Q: Which residue gives this target site its character?
A: A glutamate. It sits on a helix of the target, a Lrp/AsnC family transcriptional regulator from a Thermoprotei archaeon, and it carries a negative charge into the middle of the contact with the binder, a nanobody. Every structure and every outcome described here is a computer prediction, not a measurement, so whether any of these designs really binds is unknown.

Target sequence: MYSNHVSQNKIIAYILIVVKGGCEYSVLEELRKIEEVKEGFITYGSWDIIVKVETENIERLGFIVTKIRQMQEVERTETLICA
Starting binder sequence: EVQLVESGGGLVQPGGSLRLSCAASGRTVTSYAMGWFRQAPGKGRELVASISASGKYPYYPDSVEGRFTISRDNAKRMVYLQMNSLRAEDTAVYYCAANSGYFDDDDYDYWGQGTQVTVSS

Structure prediction before any mutation:
């Protein structure tokens, strides 16, 4: 039975990232050190990296987004929270 | 319709400490993540600490980690920045800011007017 274990279930989000040119692999390696980052790929097009993150709640997601945006080679991010 | 007022800035010697306060008003301010930013003359504005709405998740960039501590008291609608081991390069105007929960290029929608911190012998 889906019990009265009431809470925000895991938050799943995809973060789209633009990095300084030539830094894609090094940034992806740093991103993969974050426990909540479950998948990551270098991409073609307007974005350089996409990562899938799973977090326990929206506040933790906000912390992770802040951490990523503060990385020196990261120029821009956009977060897509899954419904 | 969040208003933020910083206080606690001043002149301090290198190695000294200051505690900045941010008084927040508005119906939903306790639901917002909060941050402290600084801007030195001729430089861009940079984040020096942030804290989630509940207070559970503080963040610090490397330049201040171990020296600065952000905290909040939601009952009093206050956000604090304890700054220890201050250095000349910490001289800046410090701003309190509120994040309404958006995950876009501009995460912080509300800003205080700033308080000057000067670290000088």
């Amino acid at each position: 039975m889906y019990s009265n274990h009431v809470s925000q279930n895991k938050i799943i989000a995809y973060i789209l990232i633009v990095v300084k040119g030539g830094c894609e692999y090094s940034v992806l390696e740093e991103l993969r050190k974050i426990e909540e980052v479950k998948e990551g790929f270098i991409t073609y097009g307007s974005w350089d990296i996409i990562v899938k993150v799973e977090t326990e709640n929206i506040e933790r997601l906000g912390f992770i987004v802040t951490k990523i945006r503060q990385m020196q080679e990261v120029e821009r991010t956009e977060t897509l929270i899954c419904a | 319709e969040v208003q933020l007022v910083e206080s606690g800035g001043g002149l301090v010697q290198p190695g000294g400490s200051l505690r900045l306060s941010c008084a927040a008003s508005g119906r939903t301010v306790t639901s917002y993540a909060m941050g402290w930013f600084r801007q030195a003359p001729g430089k861009g504005r940079e984040l020096v600490a942030s804290i989630s709405a509940s207070g559970k998740y503080p963040y610090y960039p490397d330049s201040v980690e171990g020296r600065f501590t952000i905290s909040r008291d939601n009952a009093k609608r206050m956000v604090y920045l304890q700054m220890n081991s201050l250095r000349a390069e910490d001289t800046a105007v410090y701003y309190c800011a509120a994040n309404s929960g958006y995950f876009d290029d501009d995460d912080y929608d509300y800003w205080g007017q700033g308080t000057q911190v000067t670290v000088s012998s």

Q: How does the starting design meet the site?
A: Numbering is sequential along each chain. The glutamate is target E59, and binder S52 and S54, both in CDR2, hydrogen bond to it. Nearby in CDR2, K56 forms a salt bridge with target E56, Y57 hydrogen bonds to E56 and packs against E59, R60 and F63, and Y59 lies over F63, T66, K67 and Q70. From CDR3, F103 covers a greasy patch (I58, L61, G62, V65, T79, I81), while D107 pairs with the positive charge of target R69. Framework residue L47 rests on Q70. This design is the first "current lead"; each candidate below is compared with the lead of its moment.

Q: Candidate 1 carries three CDR2 mutations, S54→P, Y57→L and P58→F. How does it fare?
A: Predicted binding is much reduced, and the lead stays. S54 had hydrogen bonded to E59 through both backbone and side chain, and Y57 to E56; P58 hardly met F63. The variant isn't placed confidently, so its new contacts are unknown. A likely factor is that neither proline nor leucine has a side chain able to hydrogen bond, but the three mutations can't be separated.

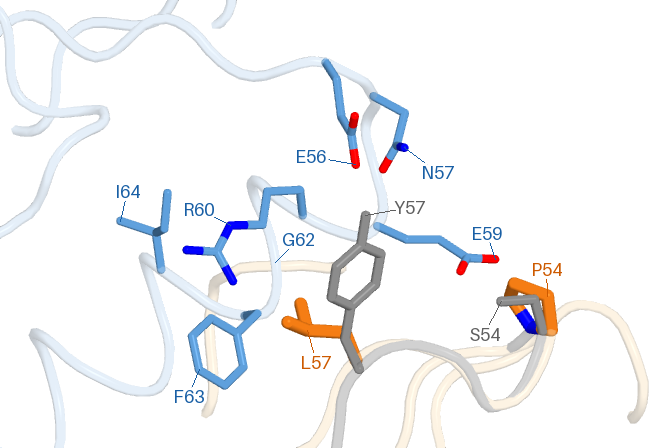
Y57→L and S54→P near target E56, E59, R60 and F63, with the old side chains gray, the new ones orange and the target's residues blue; the variant is laid onto the earlier design's pose. These views use one predicted model apiece and draw its polar contacts as dashes; only those that persist from model to model count as bonds in the text.

Q: Candidate 2 pairs K56→H with Y57→Q, again in CDR2. What is the result?
A: The modelled interaction gets far weaker, so neither mutation is kept. K56 had its salt bridge with E56, and Y57 its hydrogen bond to E56 plus packing on E59, R60 and F63. No reliable pose emerges to show what replaces them. Glutamine lacks tyrosine's aromatic ring, which may cost packing on F63.

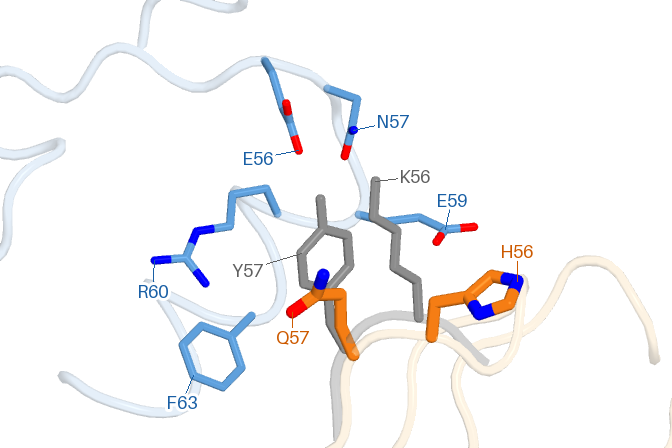
Y57→Q and K56→H, laid onto the earlier design's pose, with target E56, E59, R60 and F63.

Q: Candidate 3 changes one residue in each of two loops: S52→E in CDR2 and D106→R in CDR3. Better or worse?
A: Much worse, by prediction; the lead is unchanged. S52 had hydrogen bonded to E59 and packed against it, while D106 only grazed R69. The new pose is too uncertain to read. Charge offers a plausible reason: each mutation sets a side chain near a target residue of the same charge, glutamate by E59 and arginine by R69.

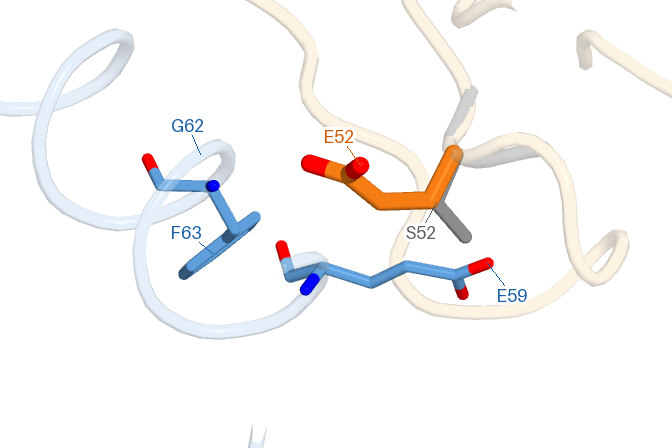
S52→E, laid onto the earlier design's pose, with target E59, G62 and F63.

Q: Candidate 4 combines P58→T in CDR2 with D107→E in CDR3. Does it replace the lead?
A: No, predicted binding is reduced. Position 58 makes the same faint contact with F63 as before. D107, however, had a salt bridge with R69, and E107 holds no steady contact with the target. The charge is the same but the side chain is longer, so size probably matters here as well as charge.

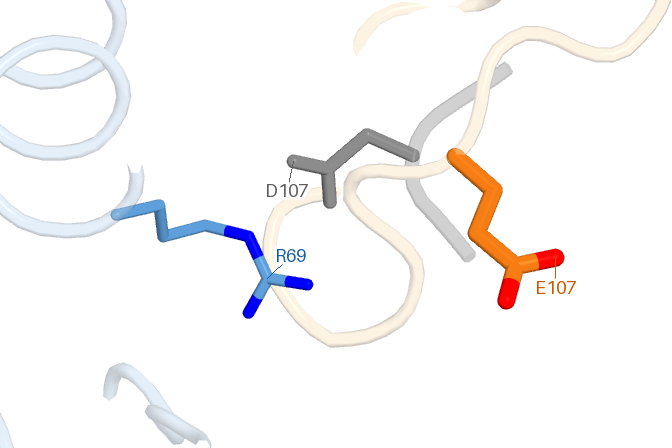
D107→E and target R69.

Q: Candidate 5 makes three CDR2 mutations, S50→Y, S52→H and Y59→E. What follows?
A: A large drop in predicted binding, and the lead stands. S50 had just brushed T66, S52 had bonded to E59, and Y59 had packed on F63, T66, K67 and Q70. The variant has no trustworthy pose. Glutamate in place of an aromatic ring beside F63 is a probable problem, though the trio doesn't show how much each member contributes.

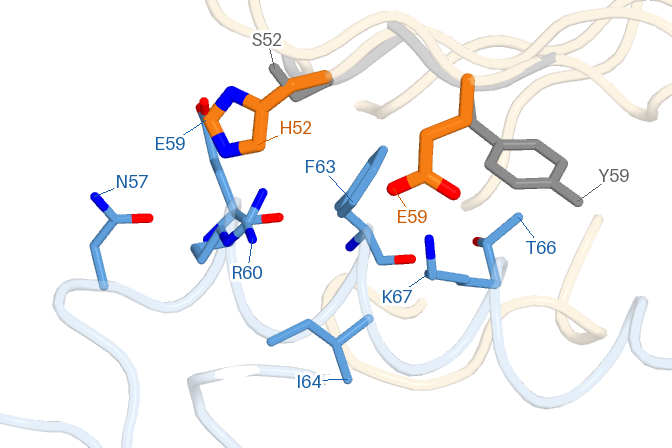
Y59→E and S52→H, laid onto the earlier design's pose, with target E59, F63, T66 and K67.

Q: Candidate 6 has S54→T in CDR2 and D105→G in CDR3. What does the prediction say?
A: Predicted binding is improved, and both mutations carry forward into a new lead. T54 keeps both hydrogen bonds to E59 and also packs against it, plausibly thanks to threonine's extra methyl group. Position 105 has only faint contacts before and after, now with G62, V65 and R69. Elsewhere, the backbone of A53 gains a hydrogen bond to E59, and D104 now packs on G62. Which mutation matters more is not resolved.

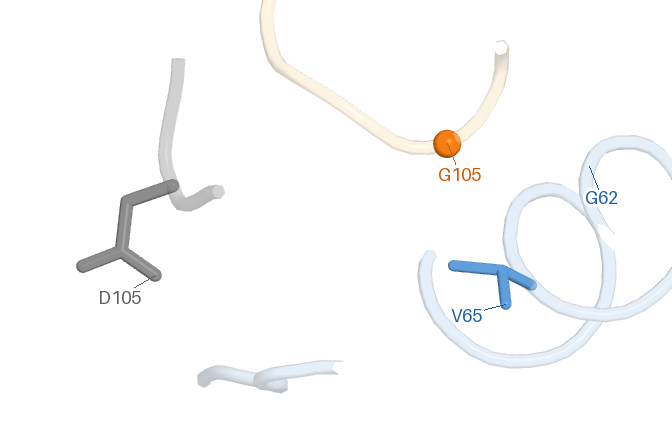
D105→G near target G62 and V65, with the old binder laid onto the new pose.

Q: Candidate 7 alters two neighbors in CDR3, F103→P and D104→W. Does the new lead hold?
A: It does; the candidate's predicted binding is reduced. F103 had covered I58, L61, G62, V65, T79 and I81, and P103 keeps only I58 and I81. D104, which sat close to the like charge of E59, becomes a tryptophan packing on I81. Y102 and D106 pick up new contacts, with E59 and with V65 and T77. These don't make up the difference, perhaps because proline is too small to cover what phenylalanine did.

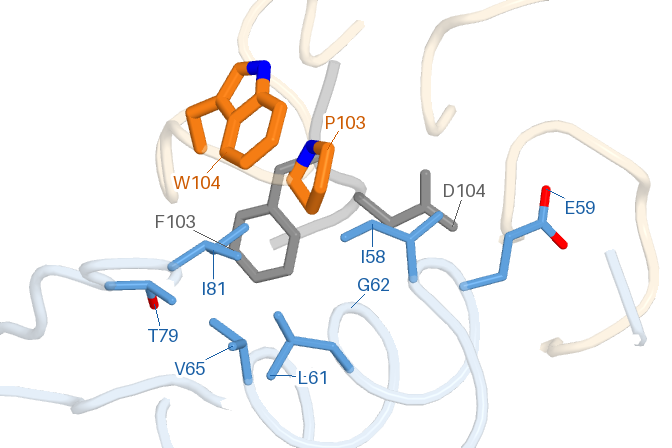
F103→P and D104→W around target I58, E59, L61, V65 and I81.

Q: Candidate 8 brings Y59→V in CDR2 and Y102→I in CDR3. How does it compare?
A: The modelled interaction gets weaker, and the lead remains. V59 still packs on F63, T66 and K67 but loses Q70, as might be expected of a smaller side chain with no ring. I102 trades I81 for I58. The unmutated Y57 also loses its hydrogen bond to E56, so the blame can't be pinned on one position.

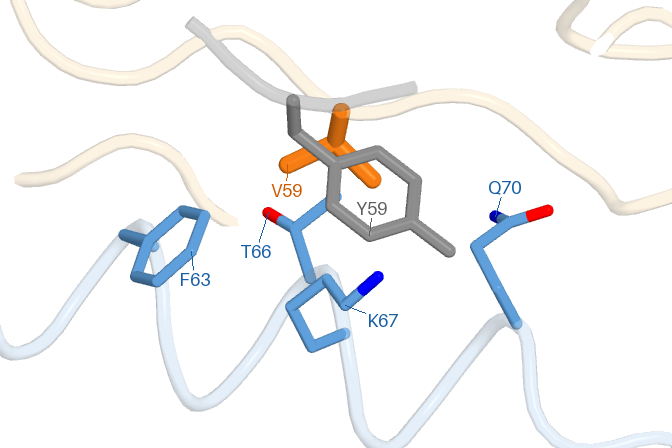
Y59→V with target F63, T66, K67 and Q70.

Q: Candidate 9 trims three CDR2 side chains: S52→G, T54→S and Y57→F. What is the effect?
A: Predicted binding is reduced; none is adopted. F57 still packs on E59, R60 and F63, but without a hydroxyl it can't keep the hydrogen bonds Y57 made to E56 and N57. S54 retains its hydrogen bonds to E59 and loses the packing. G52 only skims E59, and D104 no longer packs on G62. The losses are shared, so none can be singled out.

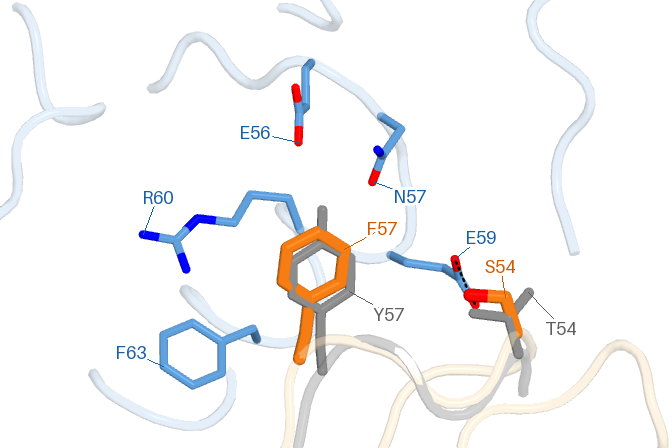
Y57→F and T54→S beside target E56, N57, E59, R60 and F63.

Q: Candidate 10 mixes A53→D in CDR2 with Y102→P and D107→S in CDR3. Where does it land?
A: Far below the current lead in predicted binding. A53 had a backbone hydrogen bond to E59, Y102 packed on I81, and D107 paired with R69. What the variant does instead can't be read with confidence. The charges look unfavorable: D53 would sit near negative E59, and S107 has no charge to offer R69.

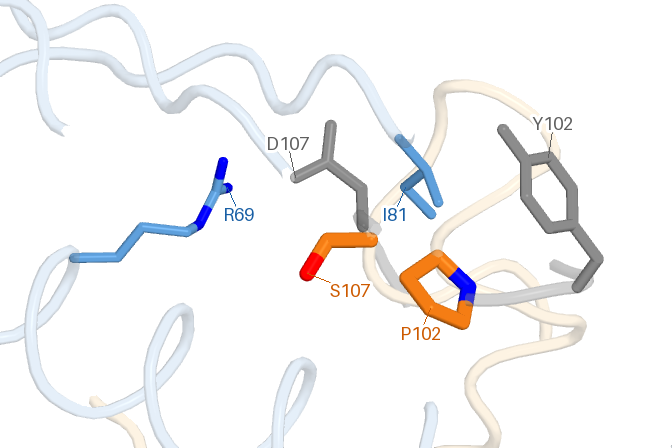
Y102→P and D107→S, laid onto the earlier design's pose, with target R69 and I81.

Q: Candidate 11 joins Y59→F in CDR2 to G105→D and D106→F in CDR3. Is the lead overtaken?
A: Yes, predicted binding is improved, and all three mutations carry forward. F59 packs on the same four residues as Y59. D105, the residue the starting design had here, now forms a salt bridge and a backbone hydrogen bond with R69, packs on E78, and bonds to T79. F106 replaces an aspartate that had no steady contact; it packs on I58, L61, G62, V65 and T79, with a backbone hydrogen bond to R69. The A53 hydrogen bond to E59 and F103's packing on I58 and G62 are lost. A large nonpolar ring plausibly suits this greasy patch, but the gain belongs to the set.

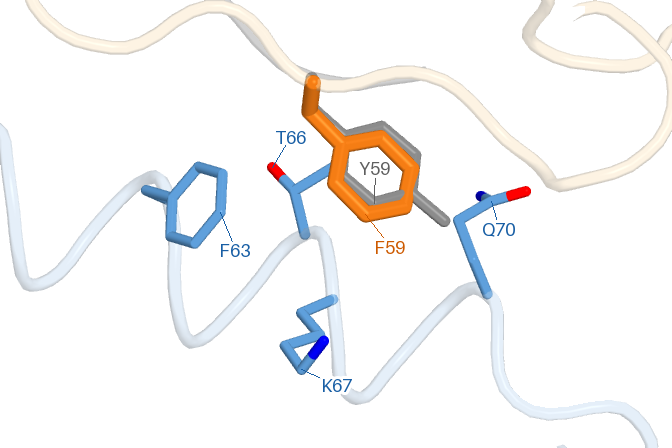
Y59→F with target F63, T66, K67 and Q70.

Q: Candidate 12 places A53→W in CDR2 and Y102→E in CDR3. What becomes of it?
A: Predicted binding is reduced, and the lead stays. W53 actually gains contacts, packing on I58 and E59 with a backbone hydrogen bond to E59. E102 gives up Y102's packing on I58 and I81, which fits a charged side chain being poorly suited to greasy neighbors. D105 also loses its salt bridge with R69 and its side-chain bonds to T79.

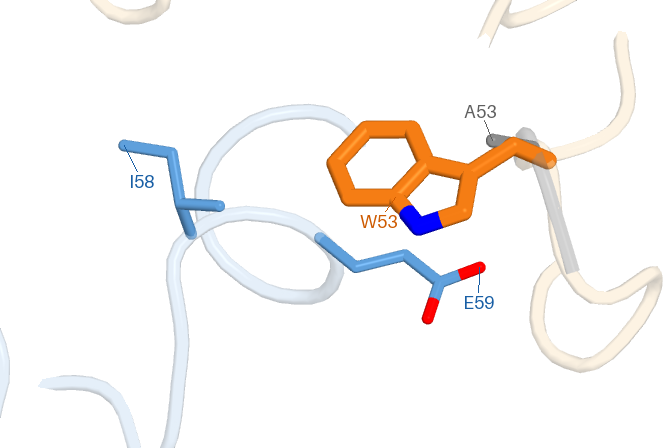
A53→W with target I58 and E59.

Q: Candidate 13 tests P58→V in CDR2 together with F106→S in CDR3. How large is the change?
A: Large, and downward: the modelled interaction gets far weaker. V58 touches F63 as lightly as P58 did. S106 merely grazes R69, whereas F106 had packed on five residues; serine is probably too small and polar to fill that space. D105 loses its salt bridge and its bond to the T79 backbone, and Y102 loses I81. New contacts from A53 to E59 and F103 to I81 don't compensate.

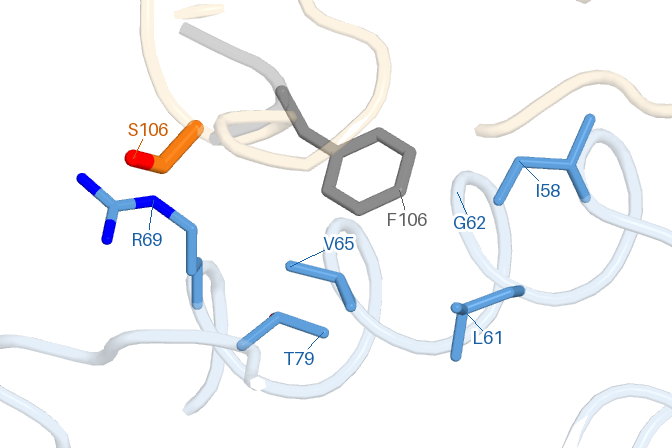
F106→S and target I58, L61, G62, V65, R69 and T79.

Q: Candidate 14 mutates adjacent CDR3 residues, D105→R and F106→I. Does the lead change?
A: No. Predicted binding is much reduced, and the pose is too uncertain to show any new contacts. D105 had been paired with R69 and bonded to T79, and F106 had packed across the greasy patch. Arginine at 105 would bring a like charge toward R69, a likely reason for trouble; the share due to isoleucine is unclear.

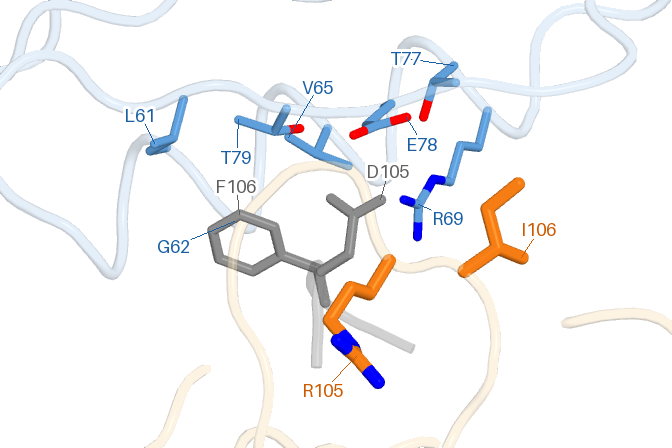
F106→I and D105→R, laid onto the earlier design's pose, with target L61, V65, R69, E78 and T79.

Q: Candidate 15 enlarges one side chain and shrinks another: S50→Y in CDR2 and Y102→A in CDR3. What is the verdict?
A: Predicted binding is improved, and both mutations join the lead. Y50 packs on F63 and T66, where S50 had only brushed T66; its larger aromatic side chain plausibly explains that. A102 barely reaches I58 and I81, so that packing is given up, and D105 loses one of its hydrogen bonds to T79. S50→Y also appeared in candidate 5, in different company, so its effect seems to depend on its partners.

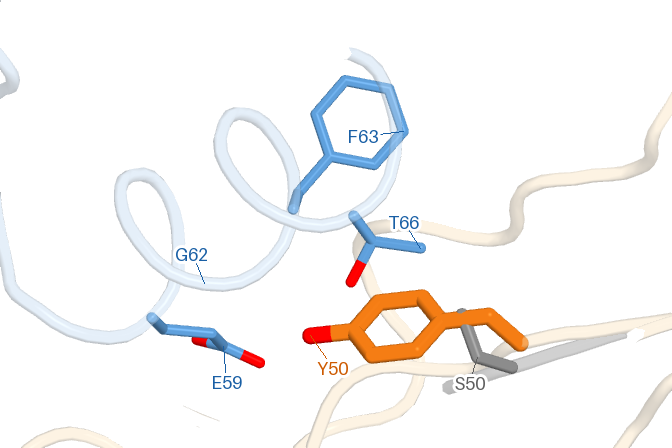
S50→Y near target E59, G62, F63 and T66.

Q: Candidate 16 introduces T54→L and F59→L in CDR2 and F106→S in CDR3. How does it do?
A: Predicted binding is much reduced, and the pose shifts. L54 keeps its backbone hydrogen bond to E59 and its packing, but its nonpolar side chain can't hydrogen bond. L59 loses Q70, and S106 only brushes R69. F103 moves onto I58, L61 and G62, while D105 lets go of E78 and the T79 backbone. The three effects remain tangled.

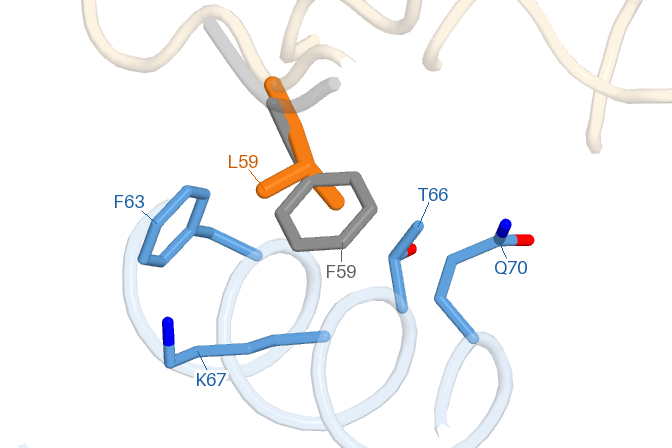
F59→L with target F63, T66, K67 and Q70.

Q: Candidate 17 returns two CDR2 positions to their starting residues, T54→S and F59→Y, and adds K56→S. Is that an advance?
A: It isn't; predicted binding is reduced and the lead stands. S54 keeps its hydrogen bonds to E59 but loses packing, consistent with its smaller size. S56 touches E59 as faintly as K56 did, and Y59 matches F59's contacts. D105, though not mutated, loses its salt bridge, E78 and the T79 backbone, and the contacts don't say why.

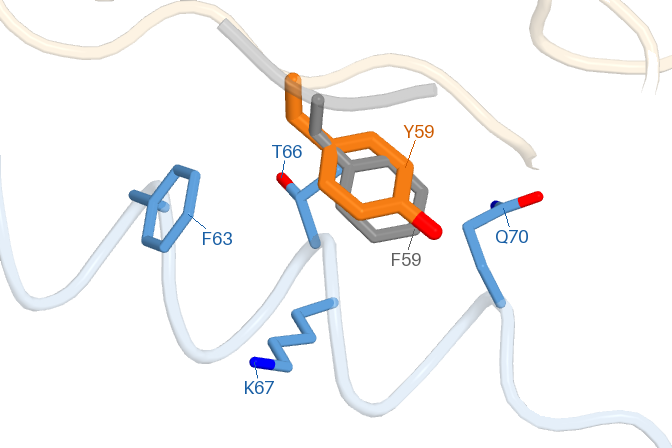
F59→Y with target F63, T66, K67 and Q70.

Q: Which design comes out best overall?
A: The lead set by candidate 15. It differs from the start by S50→Y, S54→T, Y59→F, Y102→A and D106→F, and its predicted binding is far better than the starting design's.

Final binder sequence: EVQLVESGGGLVQPGGSLRLSCAASGRTVTSYAMGWFRQAPGKGRELVAYISATGKYPFYPDSVEGRFTISRDNAKRMVYLQMNSLRAEDTAVYYCAANSGAFDDFDYDYWGQGTQVTVSS

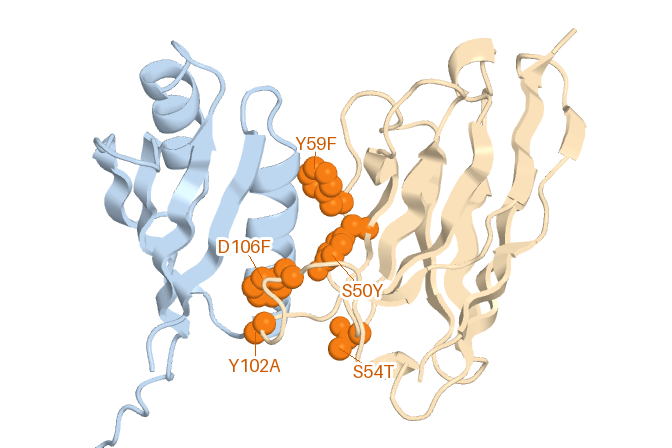
The whole final complex, target pale blue and binder pale orange, with the side chains that differ from the start shown as orange spheres.

Q: What does this target want from a binder?
A: The predictions favor three groups of contacts. Around E59, they favor small side chains that can hydrogen bond: serine at 52 and threonine at 54, which adds packing that serine lacks. Acidic residues at 52 and 53 appear only in candidates that fare much worse.

Over F63 and its neighbors, they favor aromatic rings: tyrosine at 57, whose hydroxyl also reaches E56, and phenylalanine or tyrosine at 59, which make the same contacts. Valine and leucine at 59 both lose Q70. Tyrosine at 50 helps in the final setting, though not in every combination.

In CDR3, they favor phenylalanine at 106 against the greasy patch, with serine there tied to large losses twice, and aspartates at 105 and 107 facing R69. The aspartate at 105 engages fully only once F106 is present, and glutamate at 107 loses its hold. Position 102 tolerates alanine, but glutamate fares worse there.

What to avoid is negative charge near E59, positive charge near R69, and small or polar side chains where a ring covers the greasy surface. Most mutations were tested in groups, so these remain leanings, not proofs.